Interviewer: How does a small helical protein grip a surface that has exposed leucines on a loop at one end and a cluster of arginines on a helix at the other?

Designer: In principle, it must shelter the leucines from water while accommodating the positive charge. That is the problem posed by this putative pre-16S rRNA nuclease from the Terrabacteria group. Every structure and binding effect we discuss comes from computation, not from experiment.

Interviewer: The target sequence is: MLGLDVGDKRIGLALSDPTRFLASGLTVYERTNWRRDVGTITELGRRHGVTGAVIGLPLNLLGEPTDQTGKVRLFGERLAARSGWPIVYFDEALSTVEATERLAAAGVRRAKRRAIVDQAAATIILQRYLDRQRARD

The starting minibinder, our first incumbent, is: MKKEEWKKLLKKDRKETADYVESLAKKGMEKEIFEMFEFFLEQGVKAEKFIKQLEVLSELDEKSAKTAEKLADKIKEYVKNQ

Folding the sequences together gives this model.
């Protein structure tokens, strides 16, 4: 499973282990143009045995789309077309809330929680999705 | 002027709004954050979402934690009385 944090200049990538239990950071991809972007990410994911992707979806406080939401959805559509992967969208803000609660419950110190949340958005998005899938199963 | 600025902020991603609230909390600007919460409530933002943002902030940033905790408690009490 591949996790994506899609920005204008960079895309954060995270990868799950084969059992889909734990997410970890893979790399930060520097964007060039959308055709190269989706081609490179598809190739990278296939090398790691990826069969699906989770993309963080930015929304405002009212739960409404922003201009960035549209850009992210378009990228996801183009990635799905190139890769053939199912694409799942996940609200980024809700992922941060749940990740913070889990880190606190695990006894992770506040300063370390902040570093994880700030530096690993794609990892948090993917980890939250994986956790939700286990709870449903 | 503040309300016009807050109206623009509300249209941005939640992360951008959270970053702004954090900047105010680090400065101890409790009153301004509460006024902004009242405005956001008028615009249709659910109080629970704002409370959760403050709870996350209190757990992530030691410098703003005290202000964020006080505000979360204050907002919970305010909502209870509605």

Each design mutates the incumbent and is compared with it. What about L10R/K12R/E62D? Binder L10 rests against target L61 and L62, while K12 grazes that loop and E62 grazes target R110.

Designer: The modelled interaction gets weaker, and no reliable pose emerges. Putting a charge against two leucines is a plausible cause, though the three mutations cannot be separated.

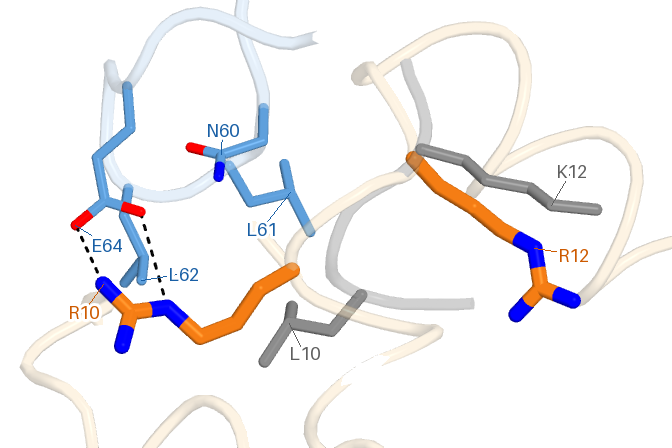
L10R and K12R near target N60, L61, L62 and E64, with old side chains gray, new ones orange and target residues blue. These views use one predicted model apiece and draw its polar contacts as dashes; the description keeps to bonds found in a majority of the models.

Interviewer: And E59R/A65P? Binder E59 lies against target T100 and holds R113 through a salt bridge and a backbone hydrogen bond. A65 only brushes target R110.

Designer: This is a poorer predicted binder, with uncertain placement. Arginine may repel the target's arginines, or proline may disturb the binder's fifth helix.

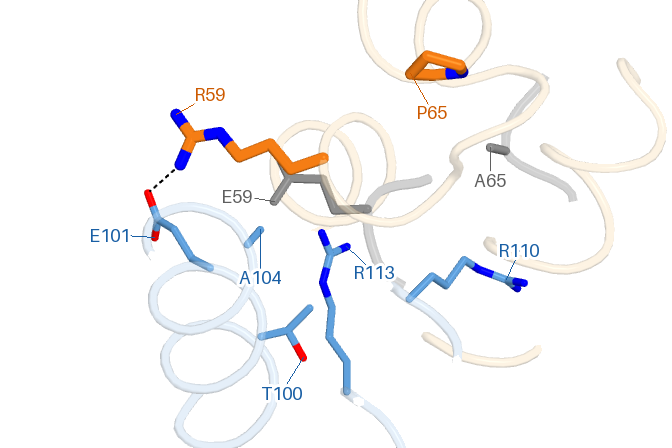
E59R and A65P beside target T100, R110 and R113.

Interviewer: Binder L60 nestles among target T100, R113, R114 and V117. What does L60Y do?

Designer: The predicted effect is negative, and the binder has no dependable pose. Tyrosine's rigid ring probably fits poorly in a hollow that accommodates leucine.

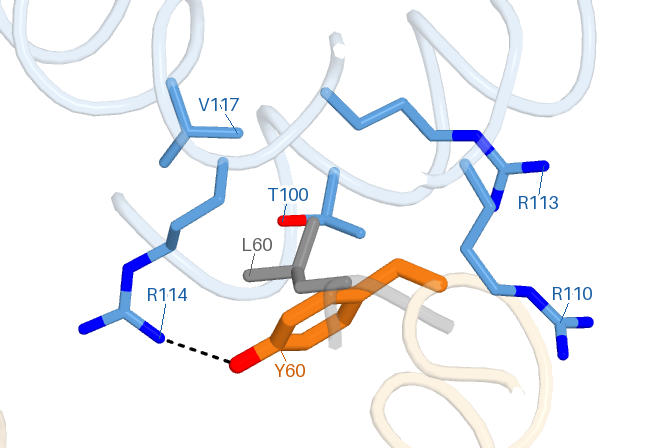
L60Y among target T100, R113, R114 and V117.

Interviewer: Consider K11Q/T17Q/Q53A. Binder T17 leans on target L61, Q53 just reaches it, and K11 skims target N60 and T66.

Designer: The modelled interaction weakens, leaving the pose unsettled. A longer polar residue at 17 or a shorter one at 53 could spoil the fit around that leucine.

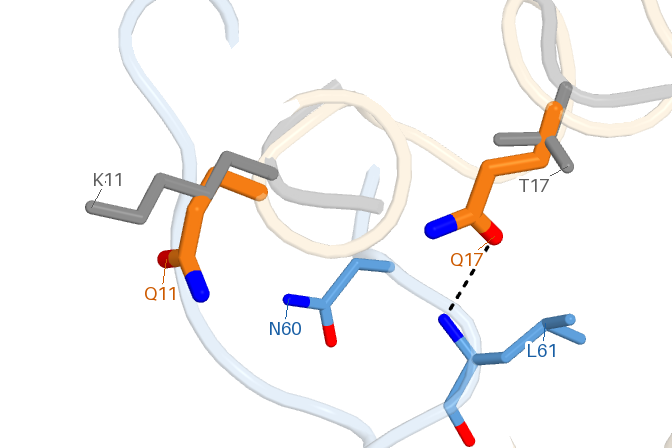
T17Q and K11Q near target N60 and L61.

Interviewer: What about D13P, in the loop after the binder's first helix? The aspartate sits against target P58.

Designer: It is a better predicted binder and becomes the incumbent. Proline keeps that contact and adds target T66, although binder R14 stops resting on target N60. The ring likely stiffens the loop and offers a nonpolar face.

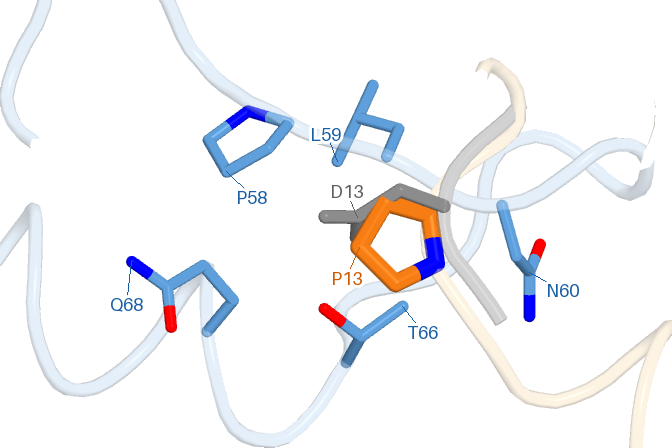
D13P beside target P58, T66 and Q68.

Interviewer: How does R14N/E22F/V45I fare? Binder R14 shares a backbone hydrogen bond with target L59, touches L61 and A93, and pairs with D91. Binder E22 pairs with target R114, and V45 covers target L61 and L62.

Designer: The predicted effect is strongly negative, with no trustworthy pose. Two salt bridges become impossible and isoleucine may crowd the leucines, but the blame cannot be divided.

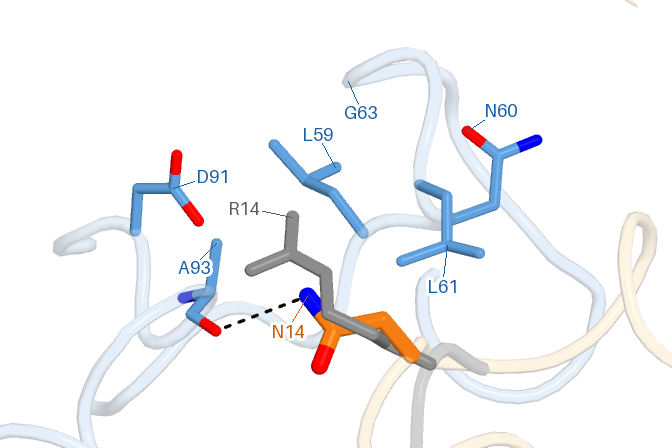
R14N near target L59, L61, D91 and A93.

Interviewer: And K11Q alone, where the lysine skims target N60 and T66?

Designer: Predicted binding is essentially unchanged, so the incumbent stays. Glutamine touches the same residues just as lightly. That suggests T17Q or Q53A caused the earlier loss.

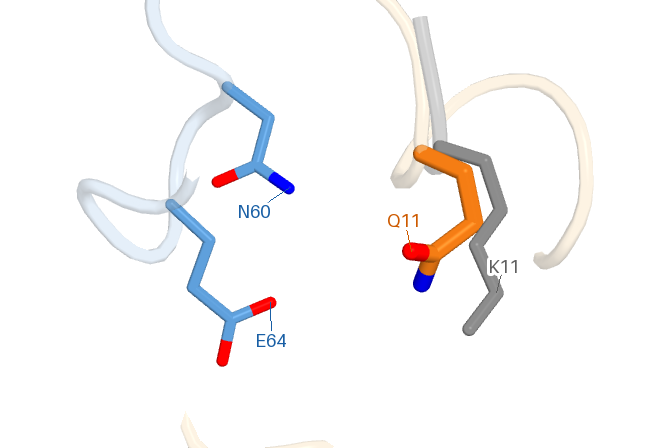
K11Q near target N60 and E64.

Interviewer: Take R14Q/Q53M. Binder R14 has its backbone bond to target L59 and its salt bridge to D91, while Q53 sits at the fringe of target L61.

Designer: The modelled interaction gets stronger, and both mutations carry forward. Q14 gives up the salt bridge but keeps the backbone bond, lying against target N60, L61 and A93. M53 still only grazes the leucine. The bridge appears dispensable, but these contacts do not clearly explain the gain.

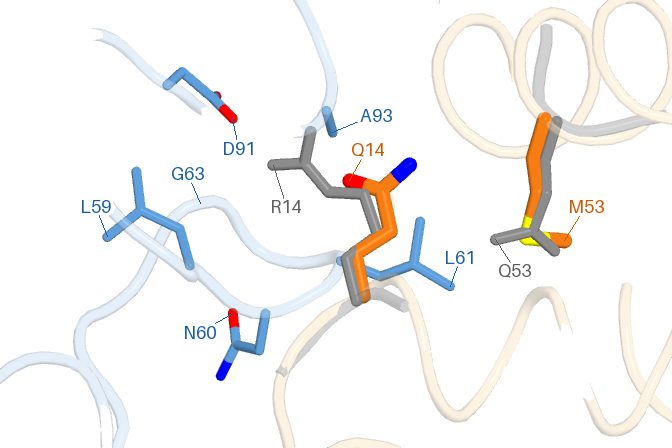
R14Q and Q53M around target L59, L61, D91 and A93.

Interviewer: What happens with K12L? This binder loop lysine brushes target N60 and T66.

Designer: The predicted effect is neutral, and the incumbent stands. Leucine remains peripheral, probably too far out to bury much surface.

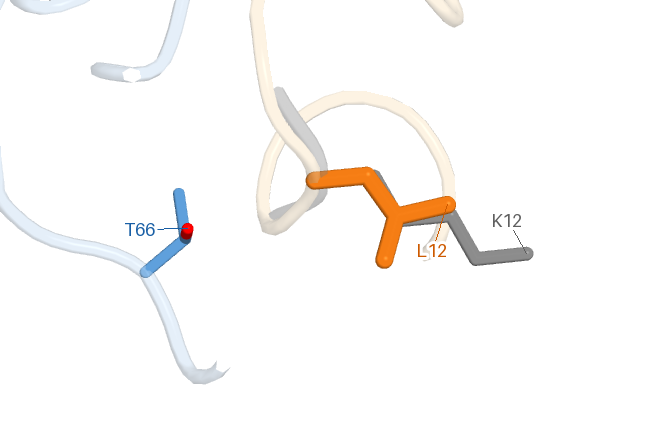
K12L near target T66.

Interviewer: And L10E/K12R/K52E? Binder L10 now touches target L62 and makes a backbone hydrogen bond with N60. K12 is at the edge, and binder K52 pairs with target E101.

Designer: That is a much poorer predicted binder. E10 keeps the hydrogen bond but loses the leucine contact, R12 stays marginal, and E52 loses the salt bridge. Uncovering a leucine and placing an acid near target E101 could both be costly.

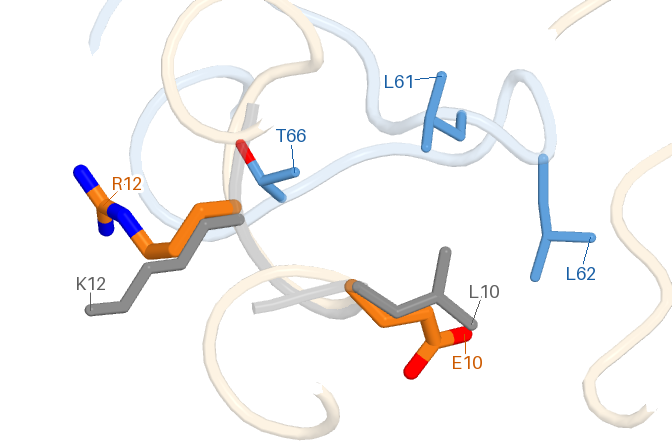
L10E and K12R near target L61, L62 and T66.

Interviewer: What about P13D/V45L? Binder P13 meets target P58 and T66, and V45 meets target L61 and L62.

Designer: The modelled interaction gets weaker. D13 hydrogen-bonds to target T66 but leaves P58, while L45 still touches both leucines. Other contacts come and go. The result fits the earlier preference for proline, although V45L may contribute.

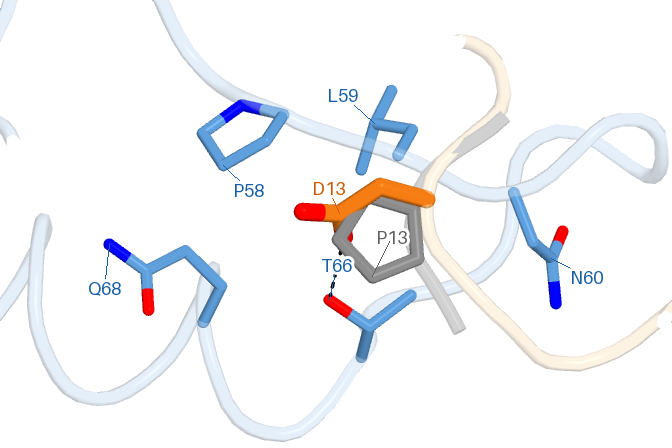
P13D beside target P58, T66 and Q68.

Interviewer: Consider D61N/A68L/I75M. Binder D61, in a loop, forms a salt bridge with target R114. A68 and I75, in the fifth helix, have no lasting target contact.

Designer: The predicted effect is positive, making this the incumbent. N61 only grazes target R110 and R114, and L68 and M75 still make no steady contact. Elsewhere, binder K49 gains a hydrogen bond to the backbone of target L61, M53 settles against that leucine, and E59 pairs with target R110. The binder may sit slightly differently, but no single mutation can take the credit.

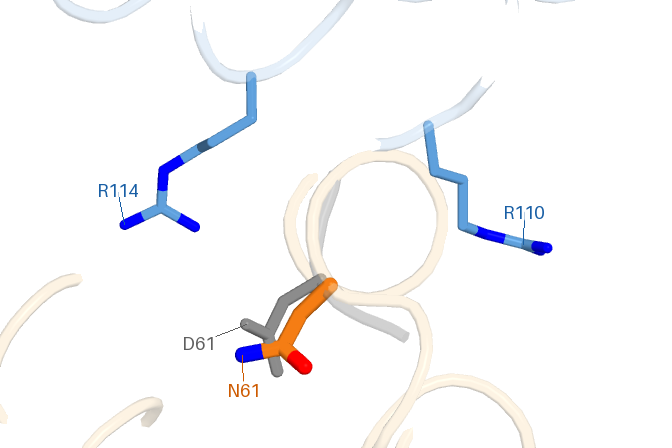
D61N near target R110 and R114.

Interviewer: What does K49M do? That lysine, in the binder's fourth helix, lies along target L61 and bonds to its backbone.

Designer: It gives a poorer predicted binder. Methionine hardly reaches the leucine, and the bridge from binder E59 to target R110 also goes. Lysine seems to do two jobs, covering the leucine with its carbon chain and donating a hydrogen bond from its tip.

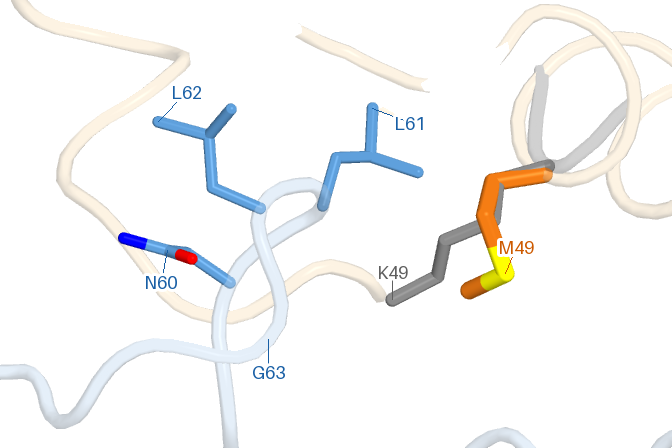
K49M beside target N60, L61 and L62.

Interviewer: And P13E/V45S/N61D? Binder P13 now contacts target P58, T66 and Q68, V45 covers the two leucines, and N61 skims target R110 and R114.

Designer: The modelled interaction becomes far weaker, and no pose is convincing. Two nonpolar contacts with the target loop turn polar, a likely cause, though N61D also undoes part of the last accepted design.

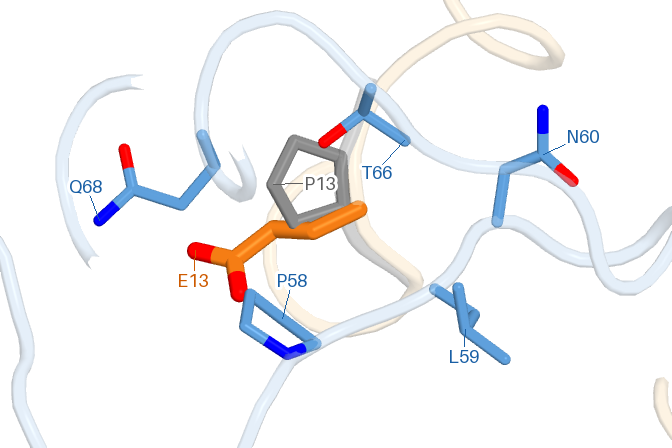
P13E beside target P58, T66 and Q68.

Interviewer: How about T17I/E22Y, both in the second helix? Binder T17 touches target L61, and E22 pairs with target R114.

Designer: The predicted effect is sharply negative. I17 keeps its contact, but Y22 finds no steady partner and binder K49 loses its hydrogen bond. The missing salt bridge may matter, as may isoleucine's extra bulk beside the leucine.

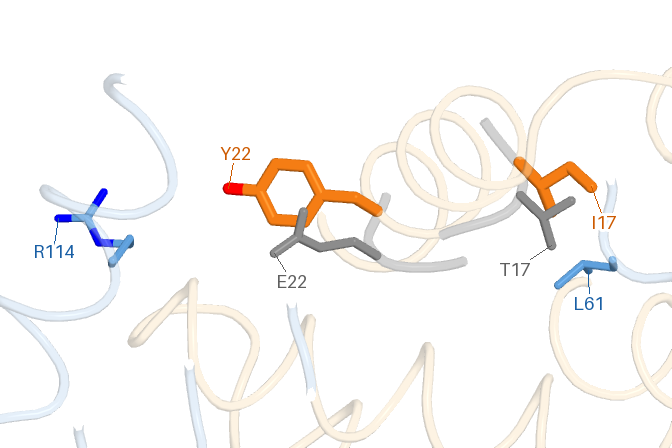
T17I and E22Y with target L61 and R114.

Interviewer: What about E59A? The binder's glutamate touches target T100, pairs with R110 and R113, and makes a backbone hydrogen bond with R113.

Designer: Predicted binding hardly moves, and the incumbent remains. Alanine retains only the backbone bond. Those salt bridges probably repay little more than the cost of shedding water, so the E59R/A65P result more likely reflects repulsion or the proline.

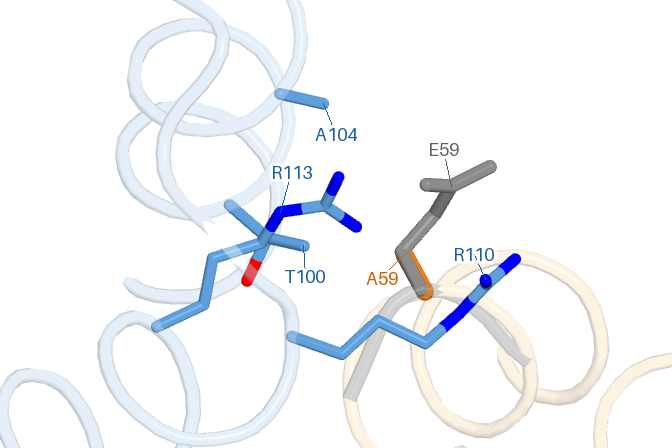
E59A near target T100, R110 and R113.

Interviewer: And P13W, where the proline fits against target P58, T66 and Q68?

Designer: It is a far poorer predicted binder, with no well-defined placement. Being nonpolar seems insufficient here. Tryptophan is probably too large, and it lacks proline's restraint on the backbone.

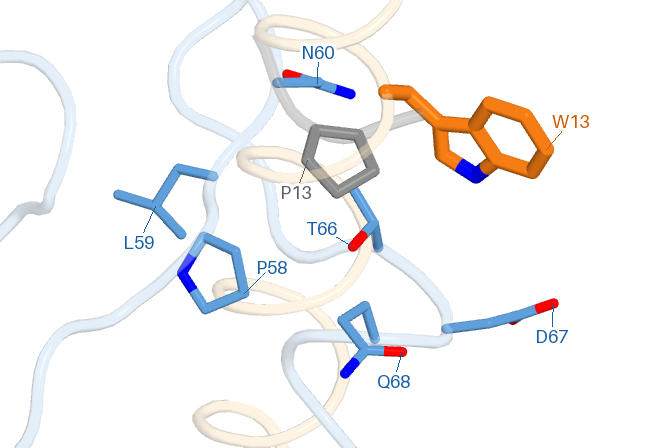
P13W laid onto the earlier design's pose, near target P58, T66 and Q68.

Interviewer: Take F40L/S58D. Binder F40, in the third helix, presses against target L61, and S58 makes a backbone hydrogen bond with target R110.

Designer: The modelled interaction gets much weaker. Both new residues only graze those partners. Binder K49 loses its hydrogen bond, and binder E59 and E69 lose their bridges to target R110. Both ends of the interface appear to loosen, despite the added acid near an arginine.

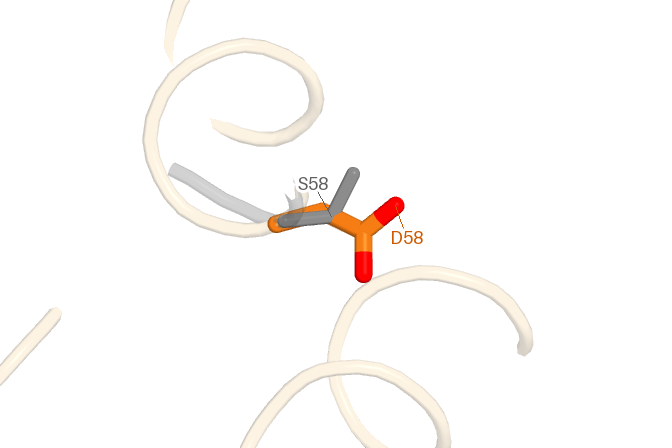
S58D, with no target residue close enough to be drawn.

Interviewer: What of E22K/L60M/E69K? Binder E22 and E69 pair with target R114 and R110 respectively, and L60 fills the hollow by target V117.

Designer: The predicted effect is heavily negative, and the pose shifts. K22 and M60 now meet target E101, while K69 has no stable contact. Two charge reversals facing arginines may push the binder away, though methionine could contribute.

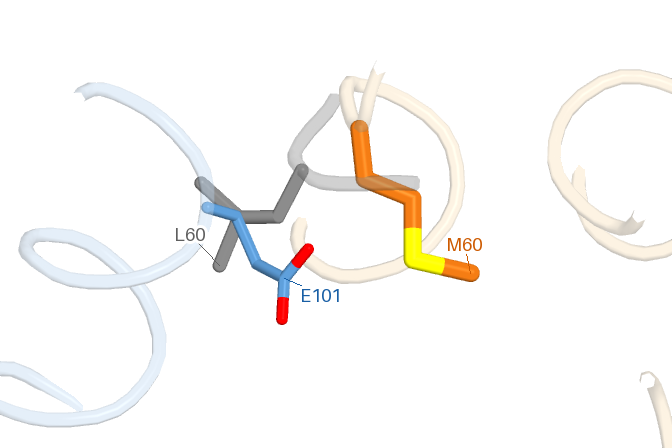
L60M near target E101, with the old binder laid onto the new pose.

Interviewer: Which design is best overall?

Designer: The one carrying D13P/R14Q/Q53M/D61N/A68L/I75M. It is a far better predicted binder than the start, with a confidently modelled interface.

Its sequence is: MKKEEWKKLLKKPQKETADYVESLAKKGMEKEIFEMFEFFLEQGVKAEKFIKMLEVLSELNEKSAKTLEKLADKMKEYVKNQ

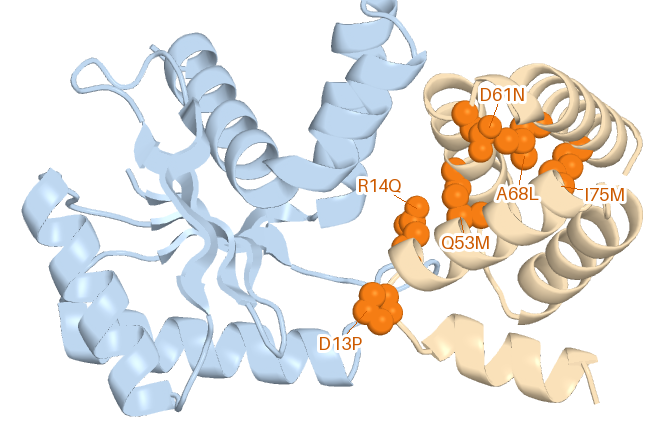
The whole final complex, with the target pale blue, the binder pale orange and side chains that differ from the start as orange spheres.

Interviewer: So what does this target want from a binder?

Designer: The predictions favor close cover for target L61 and L62, supplied by binder L10, T17, F40, V45, K49 and M53, with the lysine also bonding to the backbone. Beside these, they favor proline at binder 13 and accept glutamine at 14, which keeps the backbone bond to target L59.

On the helical side, they favor leucine at binder 60, tucked against target V117. They also support keeping binder S58 and the charge pairs made by E22, K52 and E69, though those positions only change in combinations. Not every salt bridge counts: those from binder 14, 59 and 61 appear expendable. Binder 11 and 12 tolerate glutamine and leucine respectively.

The predictions argue against large aromatic rings at binder 13 or 60 and against methionine at 49. More tentatively, they discourage acids beside the target's leucines and added positive charge facing its arginines.